The target is a DUF1330 domain-containing protein from Alphaproteobacteria.

Target sequence: MAAYIIAQIDVTDLEGYKKYASQTVAIAESFGGKCLVKAGASEQIEGAGPDRHVVIEMPDVATAKAFYNSDVYRAILPIALKNSNRDLVIVEGV

Starting antibody Fv, numbered sequentially along each chain: VH: QVQLVQSGAEVKKPGSSVKVSCKASGGNFEEYTVHWVRQAPGQGLEWIGRIYILIGLTNYNQKFKGRATITADKSTSTAYMELSSLRSEDTAVYYCARKLNTLTGYEEYWGQGTLVTVSS VL: QIQLTQSPSSLSASVGDRVTITCSASSSVILLYWYQQKPGKAPKAWIYYADKLASGVPSRFSGSGSGTDYTLTISSLQPEDFATYYCQQIDVKTSTFGGGTKVEIK

Predicted complex (target, then binder):
């Protein structure tokens, strides 16, 4: 059952954040992930929220967790946390 | 407390295979990534490969293409590294190492090493 | 495959000396570790993520660097610090070790 990593991101320093963002797709792909959305154009329909969205499809929840907890991802995660405010969830698909 | 205990020393002939075990106690075995590293006598460290235990994903050093197989048995908390088509230059101490990101940072534990001697 | 070149390969120093060891990568690396190894023993994690000390490592040790150039520094060398130090990079598919730096008493 596929799983999805969904992030909503308020980038506070774009140049800094790009140092993280430029590496994420290769890491996700090494775990069998597929990037479906990466900062695509968006329209706020209800509520308020940040304007940057990322959706990564993973083979399953276990793989999504392994990716997030991997040393390769954790090495770059601080760059994201320093240069943005973000919410990130792992969601099981249908 | 986390401990890694490896199988005992082995003497092998060229062309044969060896399978080294690495039994873990303590901690949550599935959360670890296990790396296999070797060290020939008087030489530096050489990475063989790794397994992400939770999902069984493996990666290998290209040098060992087709010869190394890394596996894990979650029910016994044991990782394995098998090296086939042995040559004299495969004589080394083989180590397993477990790496884990924790709430408090990073954990890494090494097994005691397994001497594999390949001689004719 | 990323090659790591450690420099120097060996050094002699006195207790109290400042020691700097370098690790240069053939291309930019994501993840860099340092290990301490004493003869007949398994390596010990010493510095992880380039600049974070492993548990129990004295504060006289520090790590720095990014991209291709990394250093391990011992601010005031102690008798127990005589060992061989290795760097390791971990990439999305592979990993490599540097050749090691042996630190000896002068």
């Amino acid at each position: 059952m596929a799983a999805y990593i969904i992030a909503q991101i308020d980038v506070t320093d774009l140049e800094g954040y790009k140092k993280y963002a430029s590496q994420t797709v290769a890491i996700a792909e090494s775990f069998g992930g597929k990037c479906l959305v990466k900062a695509g154009a968006s329209e706020q329909i209800e509520g308020a929220g940040p304007d940057r969205h990322v959706v990564i499809e993973m083979p399953d929840v276990a793989t999504a967790k392994a990716f997030y907890n991997s040393d390769v991802y954790r090495a770059i995660l601080p760059i994201a946390l320093k240069n943005s405010n973000r919410d990130l969830v792992i969601v099981e698909g249908v | 407390q986390v401990q890694l205990v490896q199988s005992g020393a082995e003497v092998k002939k060229p062309g044969s295979s060896v399978k080294v075990s690495c039994k873990a106690s303590g901690g949550n075995f599935e959360e670890y990534t296990v790396h296999w590293v070797r060290q020939a006598p008087g030489q530096g460290l050489e990475w063989i490969g790794r397994i992400y235990i939770l999902i069984g994903l493996t990666n290998y050093n290209q040098k060992f293409k087709g010869r190394a197989t890394i596996t894990a048995d979650k029910s016994t908390s044991t990782a394995y590294m098998e090296l086939s088509s042995l040559r004299s230059e495969d004589t080394a101490v083989y180590y397993c190492a477990r790496k884990l990101n924790t709430l408090t940072g990073y954990e890494e534990y090494w097994g005691q090493g397994t001497l594999v001697t390949v001689s004719s | 495959q990323i090659q790591l070149t450690q420099s120097p390969s060996s050094l002699s120093a006195s207790v109290g000396d400042r020691v700097t060891i370098t690790c240069s990568a053939s291309s930019s690396v994501i993840l860099l570790y340092w290990y301490q190894q004493k003869p007949g023993k398994a390596p010990k994690a010493w510095i992880y993520y380039a600049d974070k000390l492993a548990s129990g490592v004295p504060s006289r040790f520090s790590g720095s660097g990014s991209g291709t150039d990394y250093t391990l520094t011992i601010s005031s060398l102690q008798p127990e610090d005589f060992a061989t130090y290795y760097c390791q990079q971990i990439d999305v598919k592979t990993s490599t070790f540097g050749g090691g730096t042996k630190v000896e008493i002068k």

Binding was never measured, and every structure and effect described here is a computed prediction.

## Candidate 1

The starting Fv, the first template, takes three edits: VH Thr33 to Lys, VH Tyr52 to Gln and VL Tyr33 to Lys. VH Thr33 has no stable contact, VH Tyr52 lies against target Phe31, and VL Tyr33 grazes target Asp71. Predicted affinity is lower. VH Lys33 forms a salt bridge with Asp71 and VH Gln52 still meets Phe31, but apparently neither makes up for the lost tyrosines.

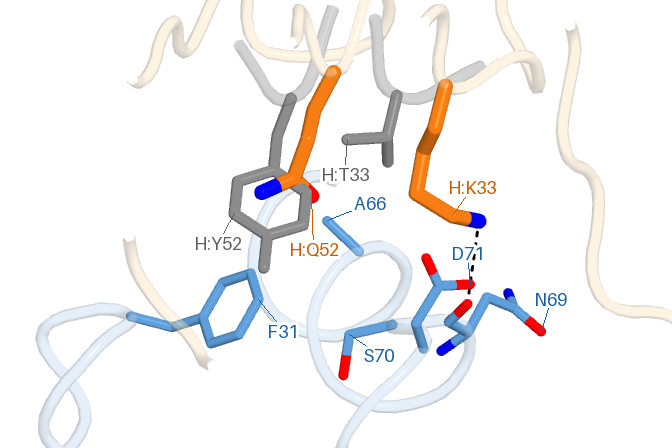
VH Tyr52 to Gln and Thr33 to Lys near target Phe31, Asn69 and Asp71, with old side chains gray, new ones orange and the target blue. These views use one predicted model apiece and draw its polar contacts as dashes; the text counts only contacts that most of the models share.

## Candidate 2

The edit VH Glu31 to Asp shortens a side chain with no target partner. Predicted affinity is essentially unchanged, probably because Asp finds none either. The template stands.

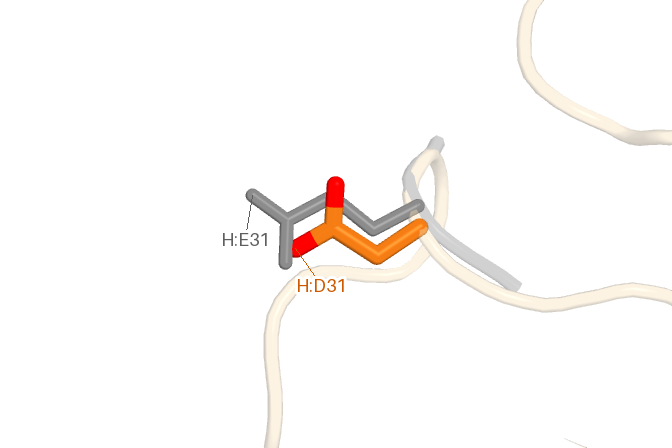
VH Glu31 to Asp, with no target residue nearby.

## Candidate 3

VH Thr33 to Arg, VH Tyr52 to Phe and VL Val92 to Trp come together; the old Tyr touches target Phe31, and the Val target Ile27. Predicted affinity is far lower. The complex cannot be placed reliably, so contacts offer no explanation.

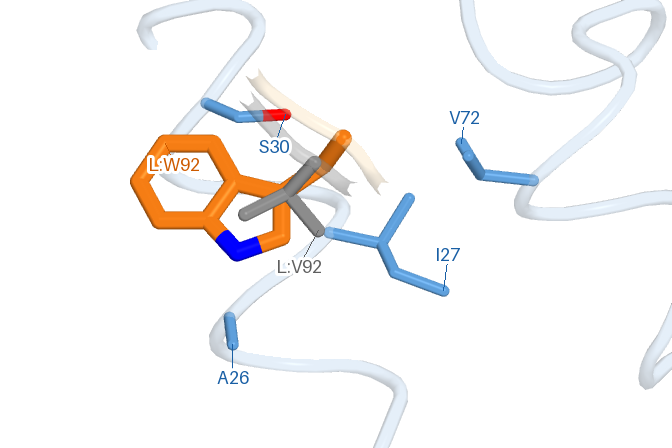
VL Val92 to Trp, overlaid on the template's pose near target Ala26 and Ile27.

## Candidate 4

VL Leu31 to Ala trims a side chain resting on target Asp71 and Ala75. Predicted affinity is higher, and this becomes the template. The Ala only brushes Ala75, while VH His35 and Tyr52 gain hydrogen bonds to Asp71. Less bulk may let this target helix settle better between the chains.

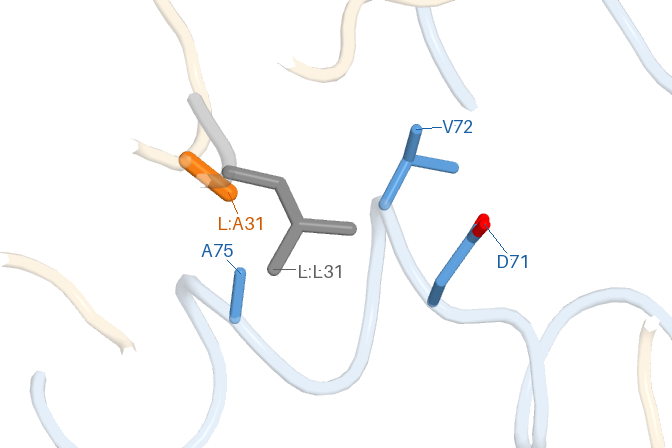
VL Leu31 to Ala beside target Asp71, Val72 and Ala75.

## Candidate 5

VH Glu31 to Asp returns with VL Tyr49 to Phe and VL Val92 to Leu. The Tyr contacts target Arg74 and Ala75, the Val target Ala26 and Ile27. The result is higher predicted affinity, and all three edits are kept.

Both VL positions retain their partners, and VL Phe49 adds target Asp71. Hydrogen bonding to Asp71 passes from VH His35 and Tyr52 to VH Asn101 and VL Tyr33. Since the VH edit was neutral alone, better nonpolar fit in VL is the likelier cause.

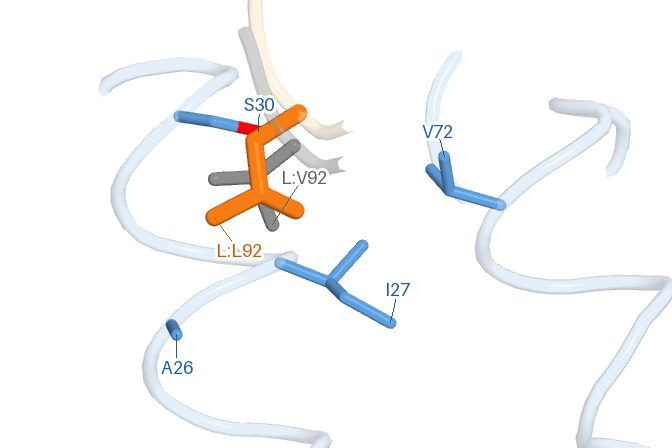
VL Val92 to Leu beside target Ala26 and Ile27.

## Candidate 6

VH Leu103 to Glu replaces a residue that skims target Arg74. Predicted affinity holds level, and the edit is not kept. Despite its complementary charge, Glu also barely reaches Arg74.

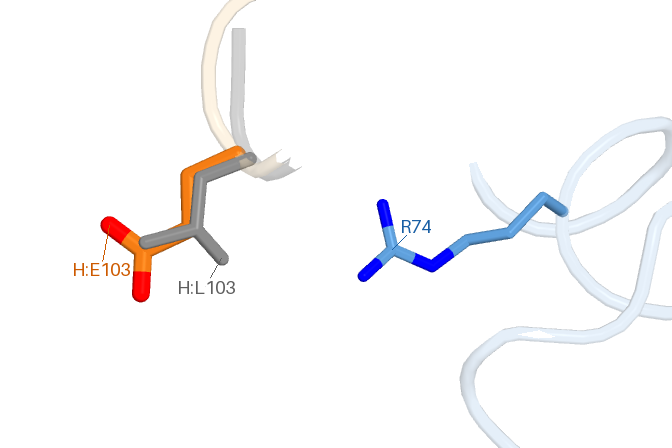
VH Leu103 to Glu near target Arg74.

## Candidate 7

VL Leu92 to Asp alters the residue covering target Ala26 and Ile27. Predicted affinity comes out lower. Asp retains only Ile27, and a carboxylate probably pays to shed water against this nonpolar patch.

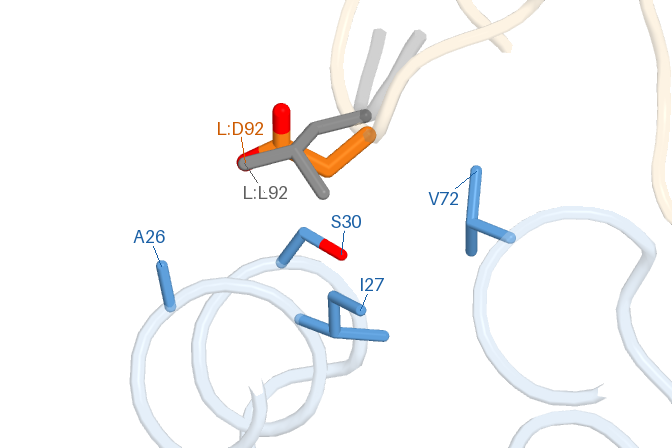
VL Leu92 to Asp beside target Ala26 and Ile27.

## Candidate 8

The edits are VH Leu103 to Asp, VH Tyr106 to Leu and VL Ser95 to Ala. The old Leu grazes target Arg74 and the Tyr target Asp71; the Ser has no partner. This candidate has lower predicted affinity. VH Asp103 gains a salt bridge to Arg74, but VH Leu106 makes no lasting contact and VH Asn101 loses its hydrogen bond to the target Asn69 backbone. These losses may outweigh the ion pair.

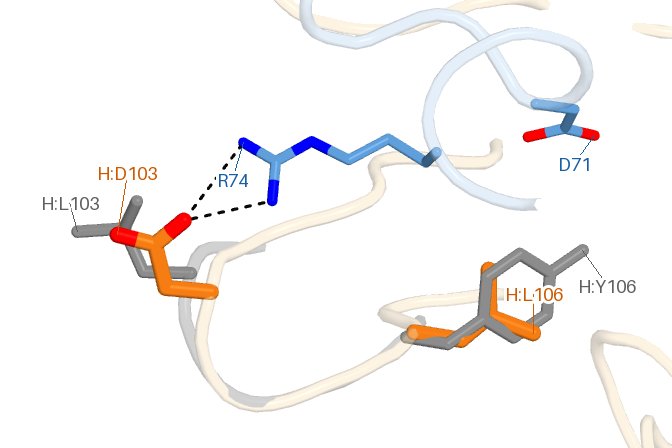
VH Leu103 to Asp and Tyr106 to Leu near target Asp71 and Arg74.

## Candidate 9

VH Asn101 to Tyr, VL Tyr33 to Arg and VL Phe49 to Met replace three partners of target Asp71, the first two hydrogen-bonded to it. Predicted affinity is much lower. VH Tyr101 keeps a hydrogen bond, but VL Arg33 hardly reaches Asp71, and VL Met49 trades target Asp71 and Arg74 for Pro78. Losing both VL rings plausibly loosens the fit around the aspartate.

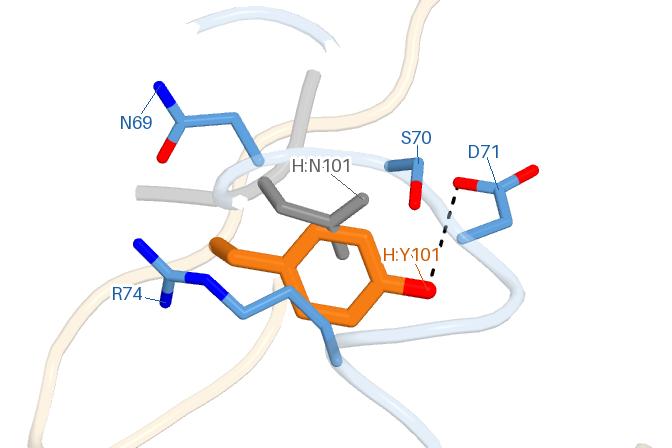
VH Asn101 to Tyr near target Asn69, Asp71 and Arg74.

## Candidate 10

This candidate combines VH Asn101 to Phe, VH Leu103 to Ser and VL Ile30 to Leu. The Asn hydrogen-bonds to target Asn69 and Asp71, the old Leu skims target Arg74, and the Ile touches target Val72. Predicted affinity is lower. The Val72 contact survives, but Phe cannot make the Asn's hydrogen bonds, and VL Tyr33 also leaves Asp71. The carboxylate is probably left short of donors.

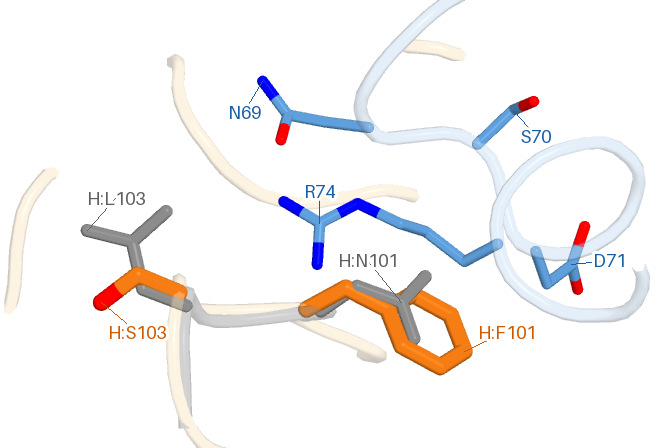
VH Asn101 to Phe and Leu103 to Ser near target Asp71 and Arg74.

## Candidate 11

The edits are VH Leu57 to Ser, VL Ala31 to Asn and VL Phe49 to Ala. The Leu meets target Phe31, the old Ala brushes target Asp71 and Ala75, and VL Phe49 spans both of those and target Arg74. Far lower predicted affinity follows. VL Asn31 contacts Ala75, but VH Ser57 and VL Ala49 disengage, and VH Asn101 and Thr102 lose their hydrogen bonds. A new salt bridge from VH Arg50 to Asp71 seems too little compensation.

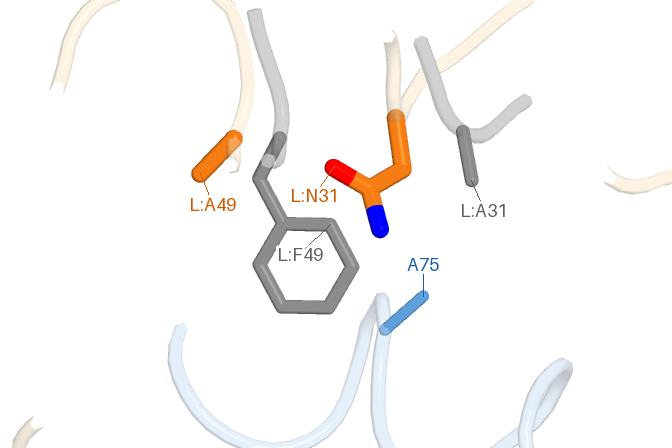
VL Phe49 to Ala and Ala31 to Asn near target Ala75, with the template overlaid on the new pose.

## Candidate 12

VH Tyr52 to Asp, VL Phe49 to His and VL Leu92 to Phe alter contacts with target Phe31, the Asp71 helix and the Ala26–Ile27 patch, respectively. Predicted affinity is sharply lower. VH Asp52 leaves Phe31, VL His49 keeps only target Ala75, and VL Phe92 shifts to target Ser30. Poorer packing at any of these sites could be responsible.

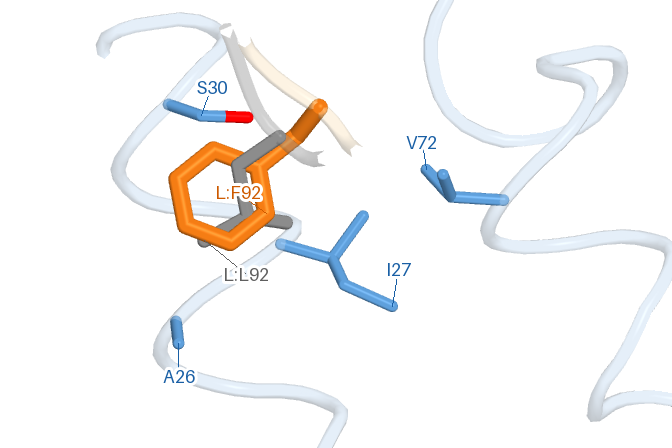
VL Leu92 to Phe near target Ala26, Ile27 and Ser30.

## Candidate 13

Here the edits are VH Leu54 to Asn, VH Asn101 to His and VL Lys93 to Tyr. The Leu touches target Ala62, the old Asn bonds to target Asn69 and Asp71, and the Lys has no partner. Predicted affinity is higher, making this the template.

VH His101 gives up Asn69 but both hydrogen-bonds to and lies against Asp71. VL Tyr93 reaches target Ser30, while VH Asn54 only grazes Ala62. Either new ring may supply the gain.

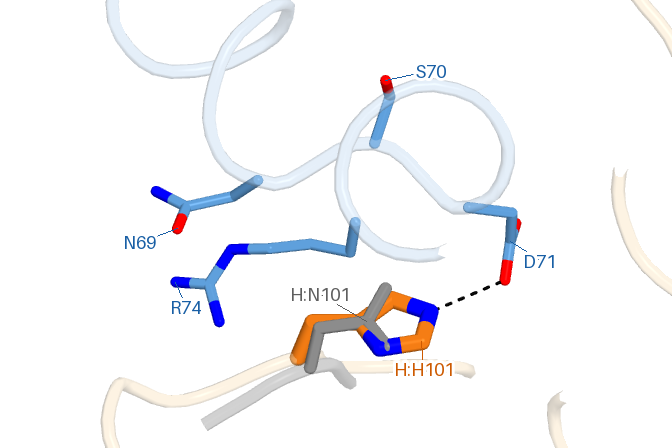
VH Asn101 to His near target Asn69, Asp71 and Arg74.

## Candidate 14

Three edits fall in VL: Ala31 to Asp, Phe49 to Asn and Tyr93 to Trp. The first two residues face target Asp71 and Ala75, the third target Ser30. Predicted affinity ends up far lower. VL Trp93 keeps Ser30, and both other replacements engage Ala75, but VH His101 and VL Tyr33 lose their bonds to Asp71. Removing a ring and adding negative charge nearby may both disturb this site.

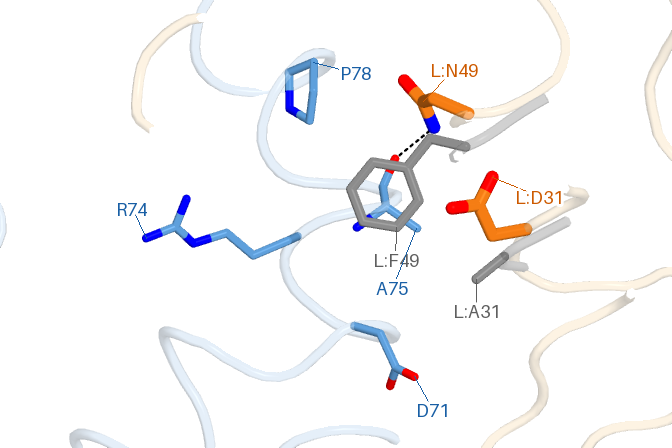
VL Phe49 to Asn and Ala31 to Asp near target Asp71, Arg74 and Ala75.

## Candidate 15

VL Ala31 to Phe enlarges a residue in light contact with target Asp71 and Ala75. Predicted affinity is much lower. The ring meets target Val72 and Ala75, but VL Ile30 loses Val72, and VL Phe49 and Ile90 lose Asp71. Bulk here appears to pry neighbors off the helix.

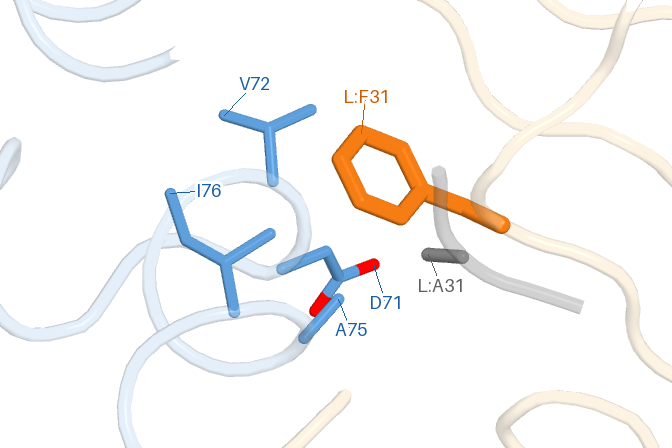
VL Ala31 to Phe beside target Asp71, Val72 and Ala75.

## Candidate 16

VH Ile55 to Ala joins VL Phe49 to Leu and VL Tyr93 to Asp. On the target, the Ile covers Phe31, Ala62, Thr63 and Ala66; the Phe covers Asp71, Arg74 and Ala75; and the Tyr meets Ser30. Predicted affinity is about the same, so the template stays. VH Ala55 keeps only Thr63, VL Leu49 keeps Arg74 and Ala75, and VL Asp93 disengages. A new salt bridge from VH Lys99 to Asp71 may offset the losses.

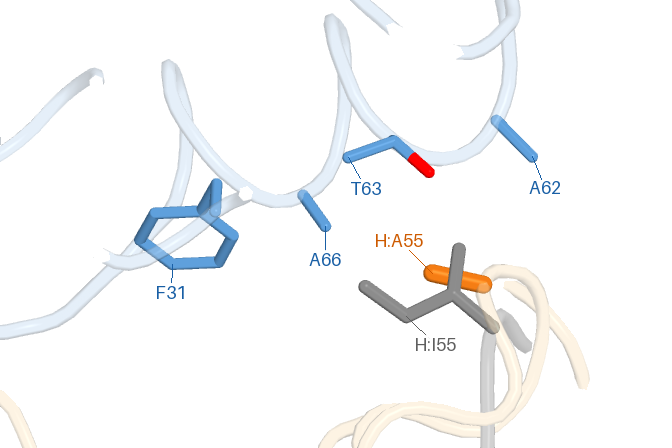
VH Ile55 to Ala near target Phe31, Ala62, Thr63 and Ala66.

## The final design

Candidate 13 is the best overall, with far higher predicted affinity than the start. Its edits leave Asp31, Asn54 and His101 in VH, and Ala31, Phe49, Leu92 and Tyr93 in VL.

Final sequence: VH: QVQLVQSGAEVKKPGSSVKVSCKASGGNFEDYTVHWVRQAPGQGLEWIGRIYINIGLTNYNQKFKGRATITADKSTSTAYMELSSLRSEDTAVYYCARKLHTLTGYEEYWGQGTLVTVSS VL: QIQLTQSPSSLSASVGDRVTITCSASSSVIALYWYQQKPGKAPKAWIYFADKLASGVPSRFSGSGSGTDYTLTISSLQPEDFATYYCQQIDLYTSTFGGGTKVEIK

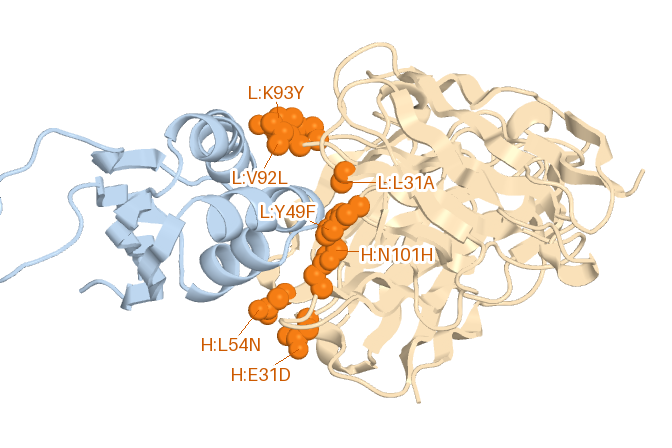
The final complex, with the target pale blue, the binder pale orange and side chains that differ from the start as orange spheres.

## What the predictions favor

The modelled interface centers on target Asp71, with hydrogen-bond donors at VH 101 and VL 33 and nonpolar support from VL Phe49 and Ile90. The VH Thr102 backbone holds target Arg74, and VL Ile30 covers target Val72. Beside them, the best-isolated preference is for a small side chain at VL 31.

Nonpolar contacts flank this center. An aliphatic residue at VL 92 suits target Ala26 and Ile27, with VL Tyr93 alongside on target Ser30. VH Tyr52, Ile55 and Leu57 surround target Phe31, although one combination tolerates trimming the Ile.

The predictions disfavor bulk at VL 31 and an acid at VL 92. Less directly, combined edits argue against large rings at VL 92, small or polar residues at VL 49, and removing the donors around Asp71. No candidate that gains a salt bridge has higher predicted affinity, so the favored course is to preserve packing and hydrogen bonds before adding charge.